# Mutating an antibody Fv against a DUF3791 protein

The target was a DUF3791 domain-containing protein from Selenobaculum gbiensis: MADMMDIMKISHHKAQKLMQRWIQRKFIPRQCFYYRYQGMFIGIDNTEGECFVENFKDLRTCLDWCHGIFEISELDEYKRQYRLGDDSIA

The starting binder was an antibody Fv: VH: EVQLVQSGAEVKKPGESLKISCKGSGYNFTVSFMGWVRQMPGKGLEWMGVILVLYDLTRYSPSFQGQVTISADKSISTAYLQWSSLKASDTAMYYCARLLRRDRGEGGPYYIDVWGKGTTVTVSS VL: QSVLTQPPSASGTPGQRVTISCSGSSSLIGKNYVYWYQQLPGTAPKLFIYRDNQRSSGVPDRFSGSKSGTSASLAISGLRSEDEADYYCAAGPNFSVERVFGTGTKVTVL

Folding the sequences together gives this model.
Amino acid sequence: MADMMDIMKISHHKAQKLMQRWIQRKFIPRQCFYYRYQGMFIGIDNTEGECFVENFKDLRTCLDWCHGIFEISELDEYKRQYRLGDDSIA
Amino acid sequence: EVQLVQSGAEVKKPGESLKISCKGSGYNFTVSFMGWVRQMPGKGLEWMGVILVLYDLTRYSPSFQGQVTISADKSISTAYLQWSSLKASDTAMYYCARLLRRDRGEGGPYYIDVWGKGTTVTVSS
Amino acid sequence: QSVLTQPPSASGTPGQRVTISCSGSSSLIGKNYVYWYQQLPGTAPKLFIYRDNQRSSGVPDRFSGSKSGTSASLAISGLRSEDEADYYCAAGPNFSVERVFGTGTKVTVL
């Protein structure tokens, strides 16, 4: 993945339209998208055409996921490294 | 722990309507994908379709398109399967099933990781 | 064609090895991960093997999965009476939420 690829901020409404196209096996752009929804951040990663959808409590975690810094199976380890010295969130 | 709690057994007559439910807990239901699977008596598992709950989007297996309605209510973390007019051939066990997101580097489709215990539907005269 | 074919039955005595095949098209099995579910009598299915050969949490290591070409296999070594169940393979096309289940195999412990 080129480091120059931007993660596109979208709306929930546009996300629904993108996902409708994906479920119908129609073309959608090969990139990552994000948006805020009800106190969460939603990432949609279609860089390989698979439309992975994940939710996160904060924007940095969402964007790091989009950039491939970690996978969901690694989330606890990522949080420990990311959250060094932040025990209050635990 | 992740749990899918389905509504109780149903005994119905042909022509009646029915809506059965599946309540998810222990995970973020709203951003999940929930599938439904039929198992007719003595038969195998049949994929019926899925709802992408956050987006209120459904995709049905061709065999079930127009035969059932899949829906969800995010406010109570509940998915539904419903018939407007039951047939005797609808007699079966119905499972709800959560589709798991997998790590991106491994490729492949979503898969079922957690099943509900099933709702028995009996349709007879 | 979206068909995953399994033998209808398999059997063994306690301690034996039982192998269940799952055959499909190259576009289904050859290009996609295969999953295996155990269904004990009167219960819901349970995920046993994911991504061809990974055991789900709590699944004994006597269960193993493998895949070669367009055929996948579930093996149960050291067969035990509690392994008597129906077993289903499953796969789905890439970029899809659709599932295809195998025809199912009833394992009997003699």

The site had a helical side, including target Met19, Trp22 and Ile23, beside strands carrying Ile42, Ile44 and Val53. Heavy-chain CDR-H2 covered much of this hydrophobic surface, while CDR-H3 reached an acidic area around target Asp45 and Glu71. Light-chain CDR-L3 lay at the edge.

All structures and binding outcomes here were computational estimates, and none was measured. Numbering is sequential along each chain. Each design was built on, and compared with, the current lead, initially the starting Fv.

## Light-chain F95S

Light-chain Phe95, in CDR-L3, rested against target Gly49 and Glu50. F95S had no appreciable effect on predicted binding and was not kept. Serine left that loop and only grazed target Trp22, suggesting that the ring had contributed little.

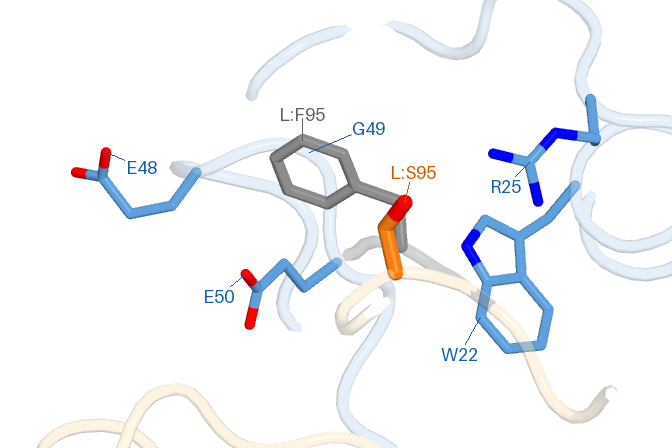
Light-chain F95S near target Trp22, Gly49 and Glu50, with the old side chain gray, the new one orange and target residues blue. Throughout, dashed lines are the polar contacts of just the one model drawn; the text follows the consensus of the predictions, so the two can differ.

## Heavy-chain R102V

Heavy-chain Arg102, in CDR-H3, only brushed target Phe52. With R102V introduced, modelled binding held steady, and the lead stayed. Valine made the same marginal contact, so neither length nor charge seemed important here.

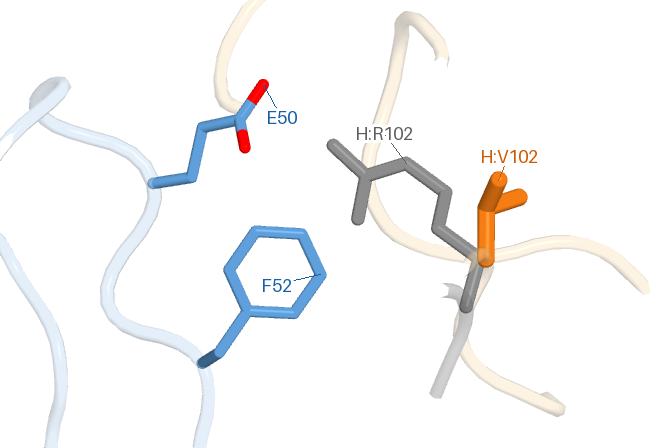
Heavy-chain R102V beside target Glu50 and Phe52.

## Heavy-chain L54W

Heavy-chain Leu54, in CDR-H2, sat against target His12, Tyr37 and Ile42. The L54W variant was predicted to bind far less avidly than the current lead and was dropped. No reliable bound arrangement emerged, leaving no contacts to interpret, but the indole was plausibly too large for the space.

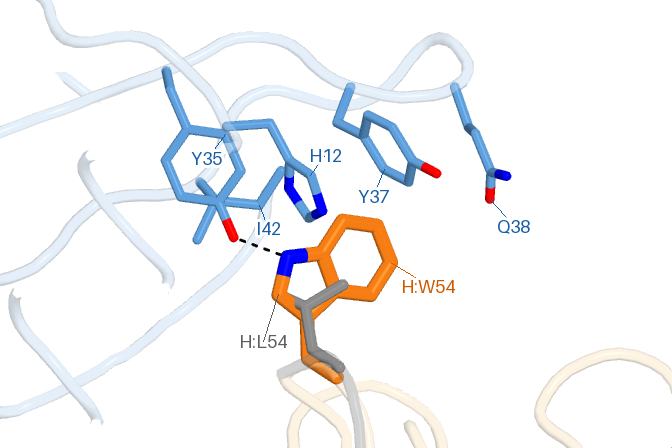
Heavy-chain L54W with target His12, Tyr37 and Ile42.

## Heavy-chain L57M

Heavy-chain Leu57, also in CDR-H2, lay on target Met19 and Gln20. Once L57M was made, the modelled grip was much looser, and leucine stayed. Methionine kept both contacts and reached target Gln16, but heavy-chain Tyr55 lost its backbone hydrogen bond to that residue and its packing against target Tyr35. The longer chain may have unsettled its neighbour.

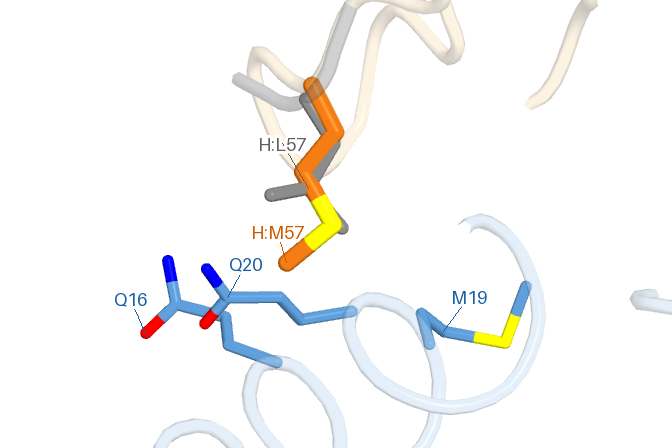
Heavy-chain L57M against target Gln16, Met19 and Gln20.

## Heavy-chain N28H + L54I

Heavy-chain Asn28, in CDR-H1, skimmed target Met40 and Asn55, while Leu54 met target His12, Tyr37 and Ile42. The pair left the predicted hold neither tighter nor looser and was not adopted. His28 packed against and hydrogen-bonded to target Asn55, and Ile54 kept all of leucine's partners. A similarly sized aliphatic residue seemed acceptable at 54, although opposing effects could have cancelled.

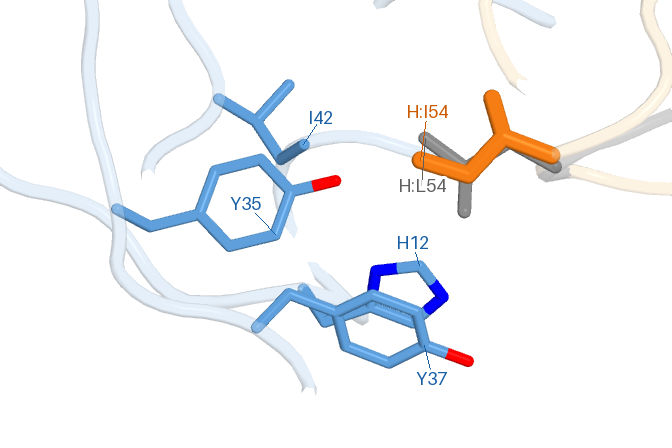
Heavy-chain L54I among target His12, Tyr37 and Ile42.

## Heavy-chain Y55F

Heavy-chain Tyr55, in CDR-H2, contacted target His12, Ala15, Gln16, Met19 and Tyr35. It hydrogen-bonded to Tyr35 and, through its backbone, to Gln16. After Y55F, predicted affinity was higher, and this design became the current lead.

Phenylalanine gave up target His12 and Tyr35, kept the other contacts and gained Ile44 and Val53. Removing the hydroxyl probably let the ring settle against these hydrophobic strand residues. A hydrogen bond does not always repay the cost of taking a polar group out of water.

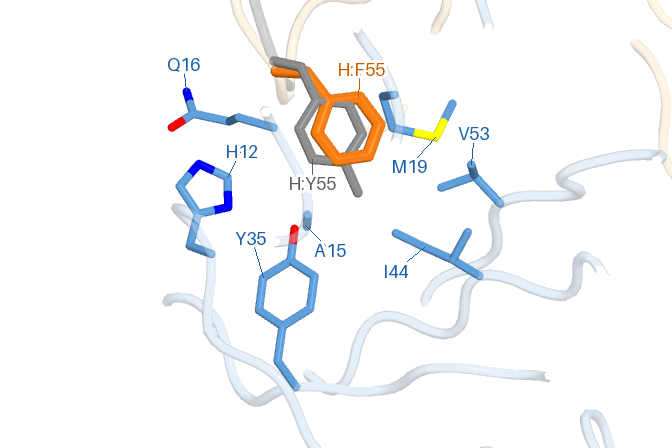
Heavy-chain Y55F amid target Met19, Tyr35, Ile44 and Val53.

## Heavy-chain V31I + L57V

In the current lead, heavy-chain Val31 of CDR-H1 touched target Met40 and Asn55, and Leu57 lay on target Met19 and Gln20. V31I + L57V improved predicted binding, and both mutations joined Y55F in the lead.

Ile31 packed against target Glu54 and Asn55, while Val57 added target Ile23 to leucine's contacts. Heavy-chain Phe33 and Leu52 gained packing on target Trp22 and Met19 respectively, and heavy-chain Asn28 hydrogen-bonded to target Asn55. A compact residue at 57 may have let the loop sit closer, consistent with methionine's poor showing, but neither mutation was tested alone.

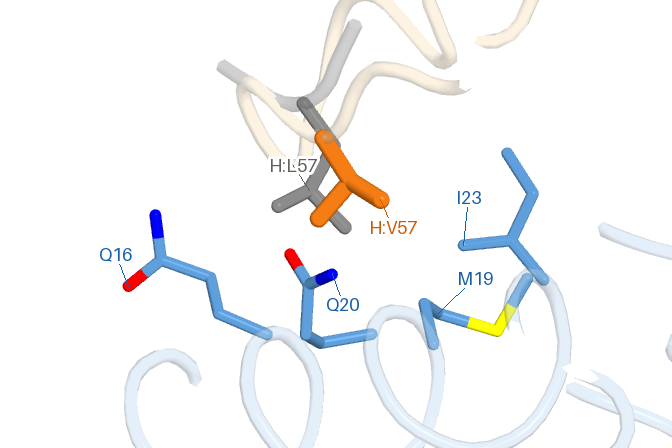
Heavy-chain L57V beside target Met19, Gln20 and Ile23.

## Heavy-chain F55Y

Heavy-chain Phe55 now lay against target Ala15, Gln16, Met19, Ile44 and Val53. With F55Y introduced, the model showed looser binding, so phenylalanine stayed. Tyrosine regained target His12 and the Tyr35 hydrogen bond but lost Ile44, and heavy-chain Leu52 came away from target Trp22 and Ile23. The preference for a nonpolar ring thus held in a second background.

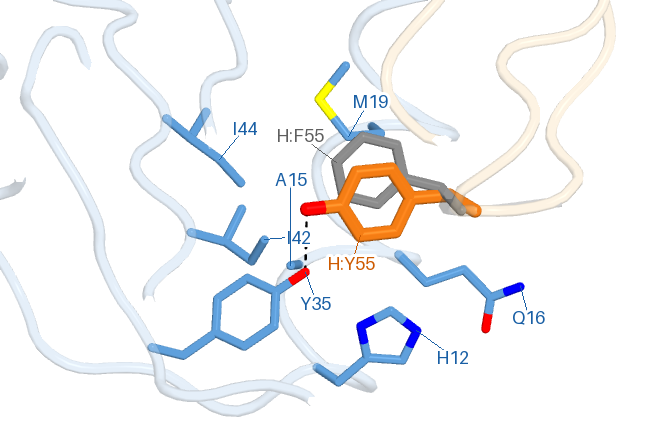
Heavy-chain F55Y with target His12, Met19, Tyr35 and Ile44.

## Heavy-chain S32G + R101Q

Heavy-chain Ser32, in CDR-H1, made no persistent target contact. Arg101, in CDR-H3, now formed a salt bridge with target Glu50 and leaned on Phe52. The double variant was expected to bind about as well as the current lead, which stayed. Gly32 made no lasting contact either, and Gln101 kept only the packing. The salt bridge seemed dispensable, as those exposed to water often are.

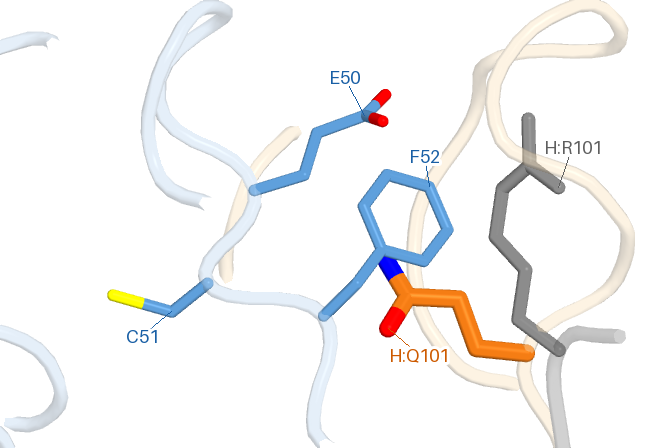
Heavy-chain R101Q near target Glu50 and Phe52.

## Heavy-chain R104K

Heavy-chain Arg104, in CDR-H3, formed salt bridges with target Asp45 and Glu71, packed against Phe52 and Trp65, and hydrogen-bonded to the backbones of Trp65 and Phe70. Once R104K was made, the predicted grip was about as tight as before, and arginine was retained.

Lysine lost the target Glu71 salt bridge and Phe70 bond but kept the Asp45 bridge, the aromatic packing and the Trp65 bond. Heavy-chain Asp103 and Gly105 gained hydrogen bonds to target Ile72 and Glu71 respectively, perhaps compensating. Either long, positive side chain apparently suited this acidic area.

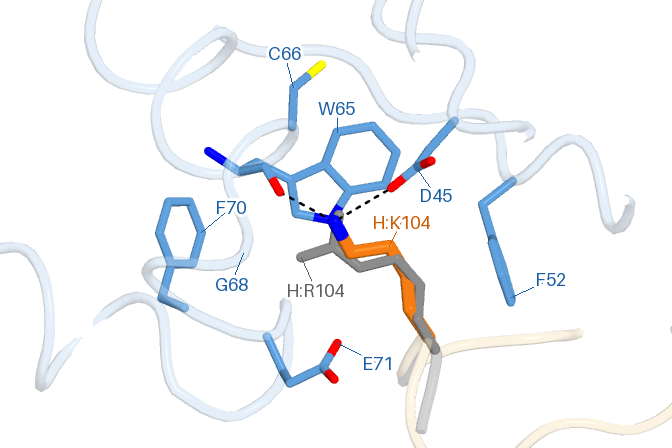
Heavy-chain R104K among target Asp45, Phe52, Trp65 and Glu71.

## Light-chain F95L

Light-chain Phe95 still rested on target Gly49 and Glu50. F95L made the computed hold neither tighter nor looser and was not carried forward. Leucine kept both contacts, while light-chain Glu98 lost a salt bridge to target Arg25. As with serine, the position appeared not to need a ring.

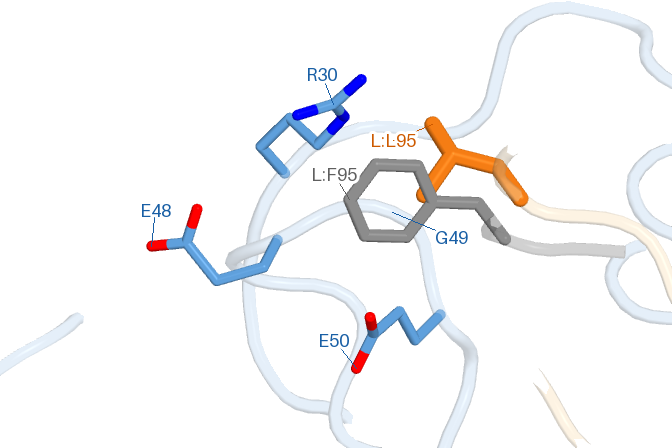
Light-chain F95L beside target Gly49 and Glu50.

## Heavy-chain L54V + light-chain F95Y

Heavy-chain Leu54 contacted target His12, Tyr37 and Ile42, and light-chain Phe95 contacted target Gly49 and Glu50. After both mutations, predicted affinity was lower, and the pair was discarded.

Tyr95 kept the same partners, but Val54 reached only target Tyr37, and heavy-chain Leu52 lost target Met19, Trp22 and Ile23. Given the earlier tolerance at light-chain 95, an underfilled space at heavy-chain 54 was the likelier cause, though it was not isolated.

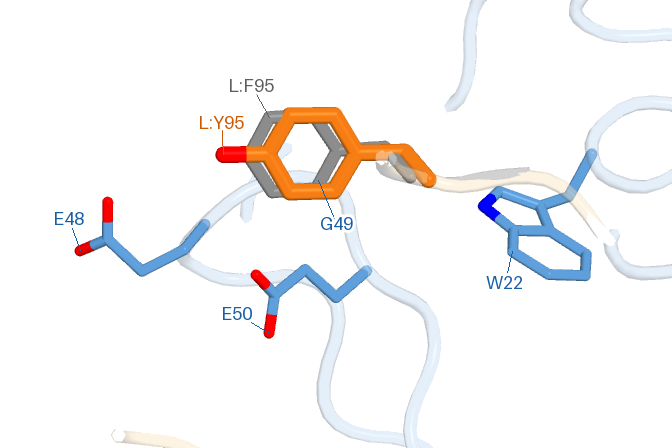
Light-chain F95Y near target Gly49 and Glu50.

## Heavy-chain R59H + R101G

Heavy-chain Arg59, in CDR-H2, packed on target Ile23 and hydrogen-bonded to its backbone, close to the like charge of target Arg25. Arg101 engaged target Glu50 and Phe52. R59H + R101G had no real effect on predicted binding, leaving the lead unchanged.

His59 kept only the packing, and Gly101 scarcely reached target Phe52. Relief of repulsion may have offset the lost interactions, or neither arginine contributed much.

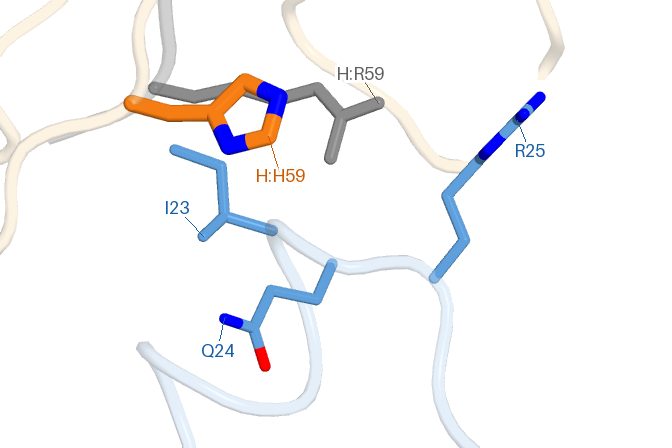
Heavy-chain R59H beside target Ile23 and Arg25.

## Heavy-chain L52F + G105S

Heavy-chain Leu52, in CDR-H2, lay against target Met19, Trp22 and Ile23, while Gly105, in CDR-H3, grazed target Glu71. With both mutations introduced, modelled binding stayed level, and neither was kept.

Phe52 of the heavy chain held target Met19 and traded the other contacts for Val53, while heavy-chain Phe55 lost target Ile44. Ser105 packed on target Glu71 and made a backbone hydrogen bond to it. Gains and losses may have balanced.

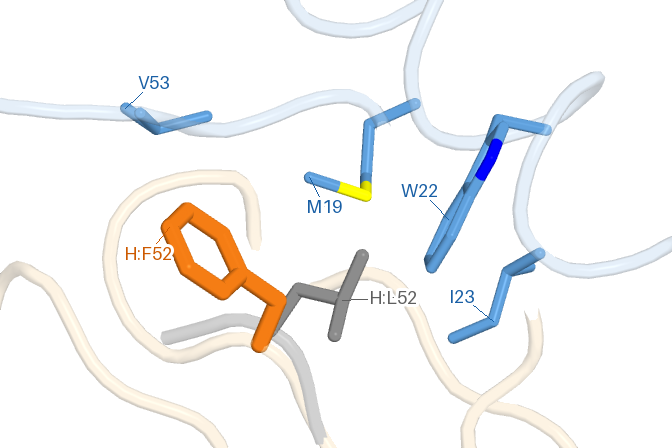
Heavy-chain L52F among target Met19, Trp22, Ile23 and Val53.

## Heavy-chain I31R + Y110N

Heavy-chain Ile31 packed against target Glu54 and Asn55. Tyr110, in CDR-H3, lay on target Trp22 and hydrogen-bonded to the backbone of Cys51. This variant was predicted to bind far less avidly than the current lead and was dropped.

Arg31 exchanged packing for a salt bridge with target Glu54, and Asn110 had no stable contact. Heavy-chain Leu52 also lost target Met19 and Trp22. Stripping hydrophobic cover from Trp22 was a plausible cause, but either mutation could have contributed.

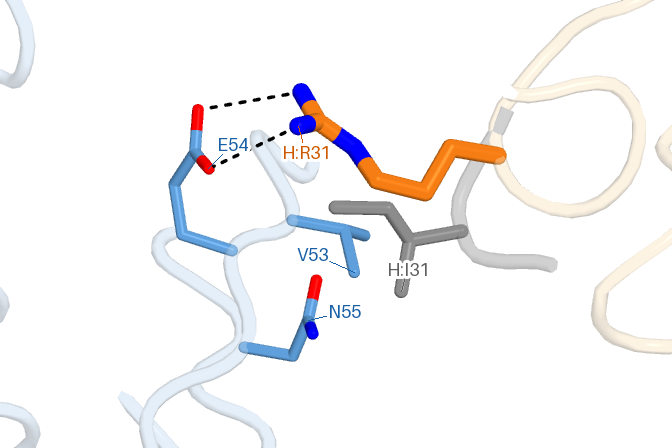
Heavy-chain I31R near target Glu54 and Asn55.

## Heavy-chain V50Y

Heavy-chain Val50, in CDR-H2, made only glancing contact with target Ile23. Once V50Y was made, the predicted grip was looser, so valine stayed. Tyrosine packed on Ile23, but light-chain Val97 lost that contact and heavy-chain Val57 lost target Met19. The ring probably crowded neighbours that already fitted.

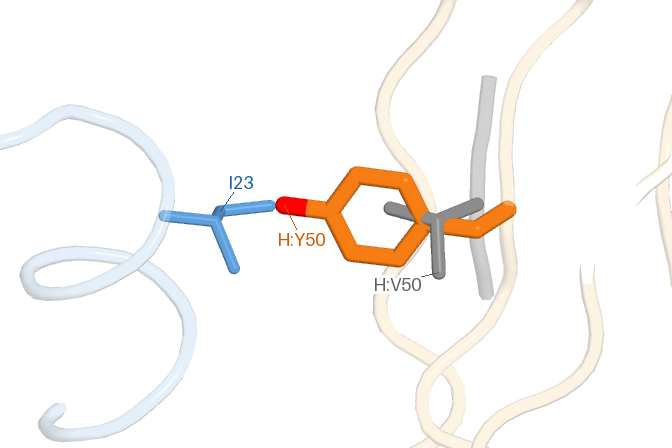
Heavy-chain V50Y beside target Ile23.

## The resulting Fv

The best design carried heavy-chain V31I + Y55F + L57V: VH: EVQLVQSGAEVKKPGESLKISCKGSGYNFTISFMGWVRQMPGKGLEWMGVILVLFDVTRYSPSFQGQVTISADKSISTAYLQWSSLKASDTAMYYCARLLRRDRGEGGPYYIDVWGKGTTVTVSS VL: QSVLTQPPSASGTPGQRVTISCSGSSSLIGKNYVYWYQQLPGTAPKLFIYRDNQRSSGVPDRFSGSKSGTSASLAISGLRSEDEADYYCAAGPNFSVERVFGTGTKVTVL

It was predicted to bind far better than the starting Fv, with a confidently modelled interface.

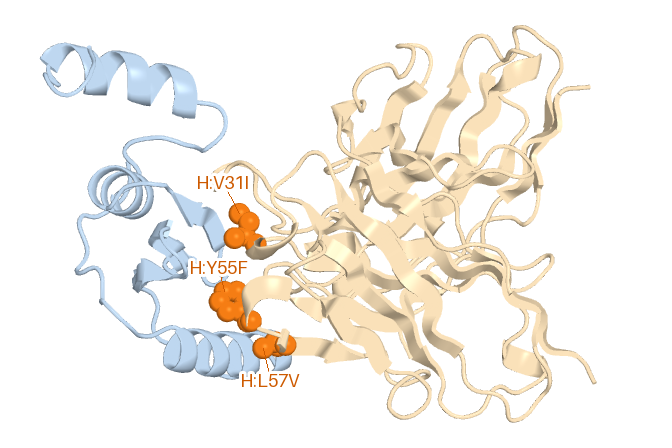
The final complex, with the target pale blue, the binder pale orange and side chains differing from the start as orange spheres.

## What this target wants from a binder

The predictions favored closely fitted hydrophobic side chains in heavy-chain CDR-H2. The clearest preference was phenylalanine over tyrosine at 55, reaching target Met19, Ile44 and Val53. Position 54 suited leucine, and apparently isoleucine, against target His12, Tyr37 and Ile42. Position 50 was better small, and valine at 57 was favored together with isoleucine at 31.

In CDR-H3, the models supported a long, positive residue at heavy-chain 104 facing target Asp45, although no neutral replacement was tried. They also suggested keeping aromatic Tyr110 against target Trp22. Heavy-chain 101 and 102 and light-chain 95 appeared tolerant but offered no predicted gain.

The predictions argued against heavy-chain tryptophan at 54, methionine at 57 and tyrosine at 50 or 55, and against the pairs I31R + Y110N and L54V + light-chain F95Y. Overall, they favored preserving the packing around target Met19, Trp22 and Ile23 over adding bulk or individual polar bonds.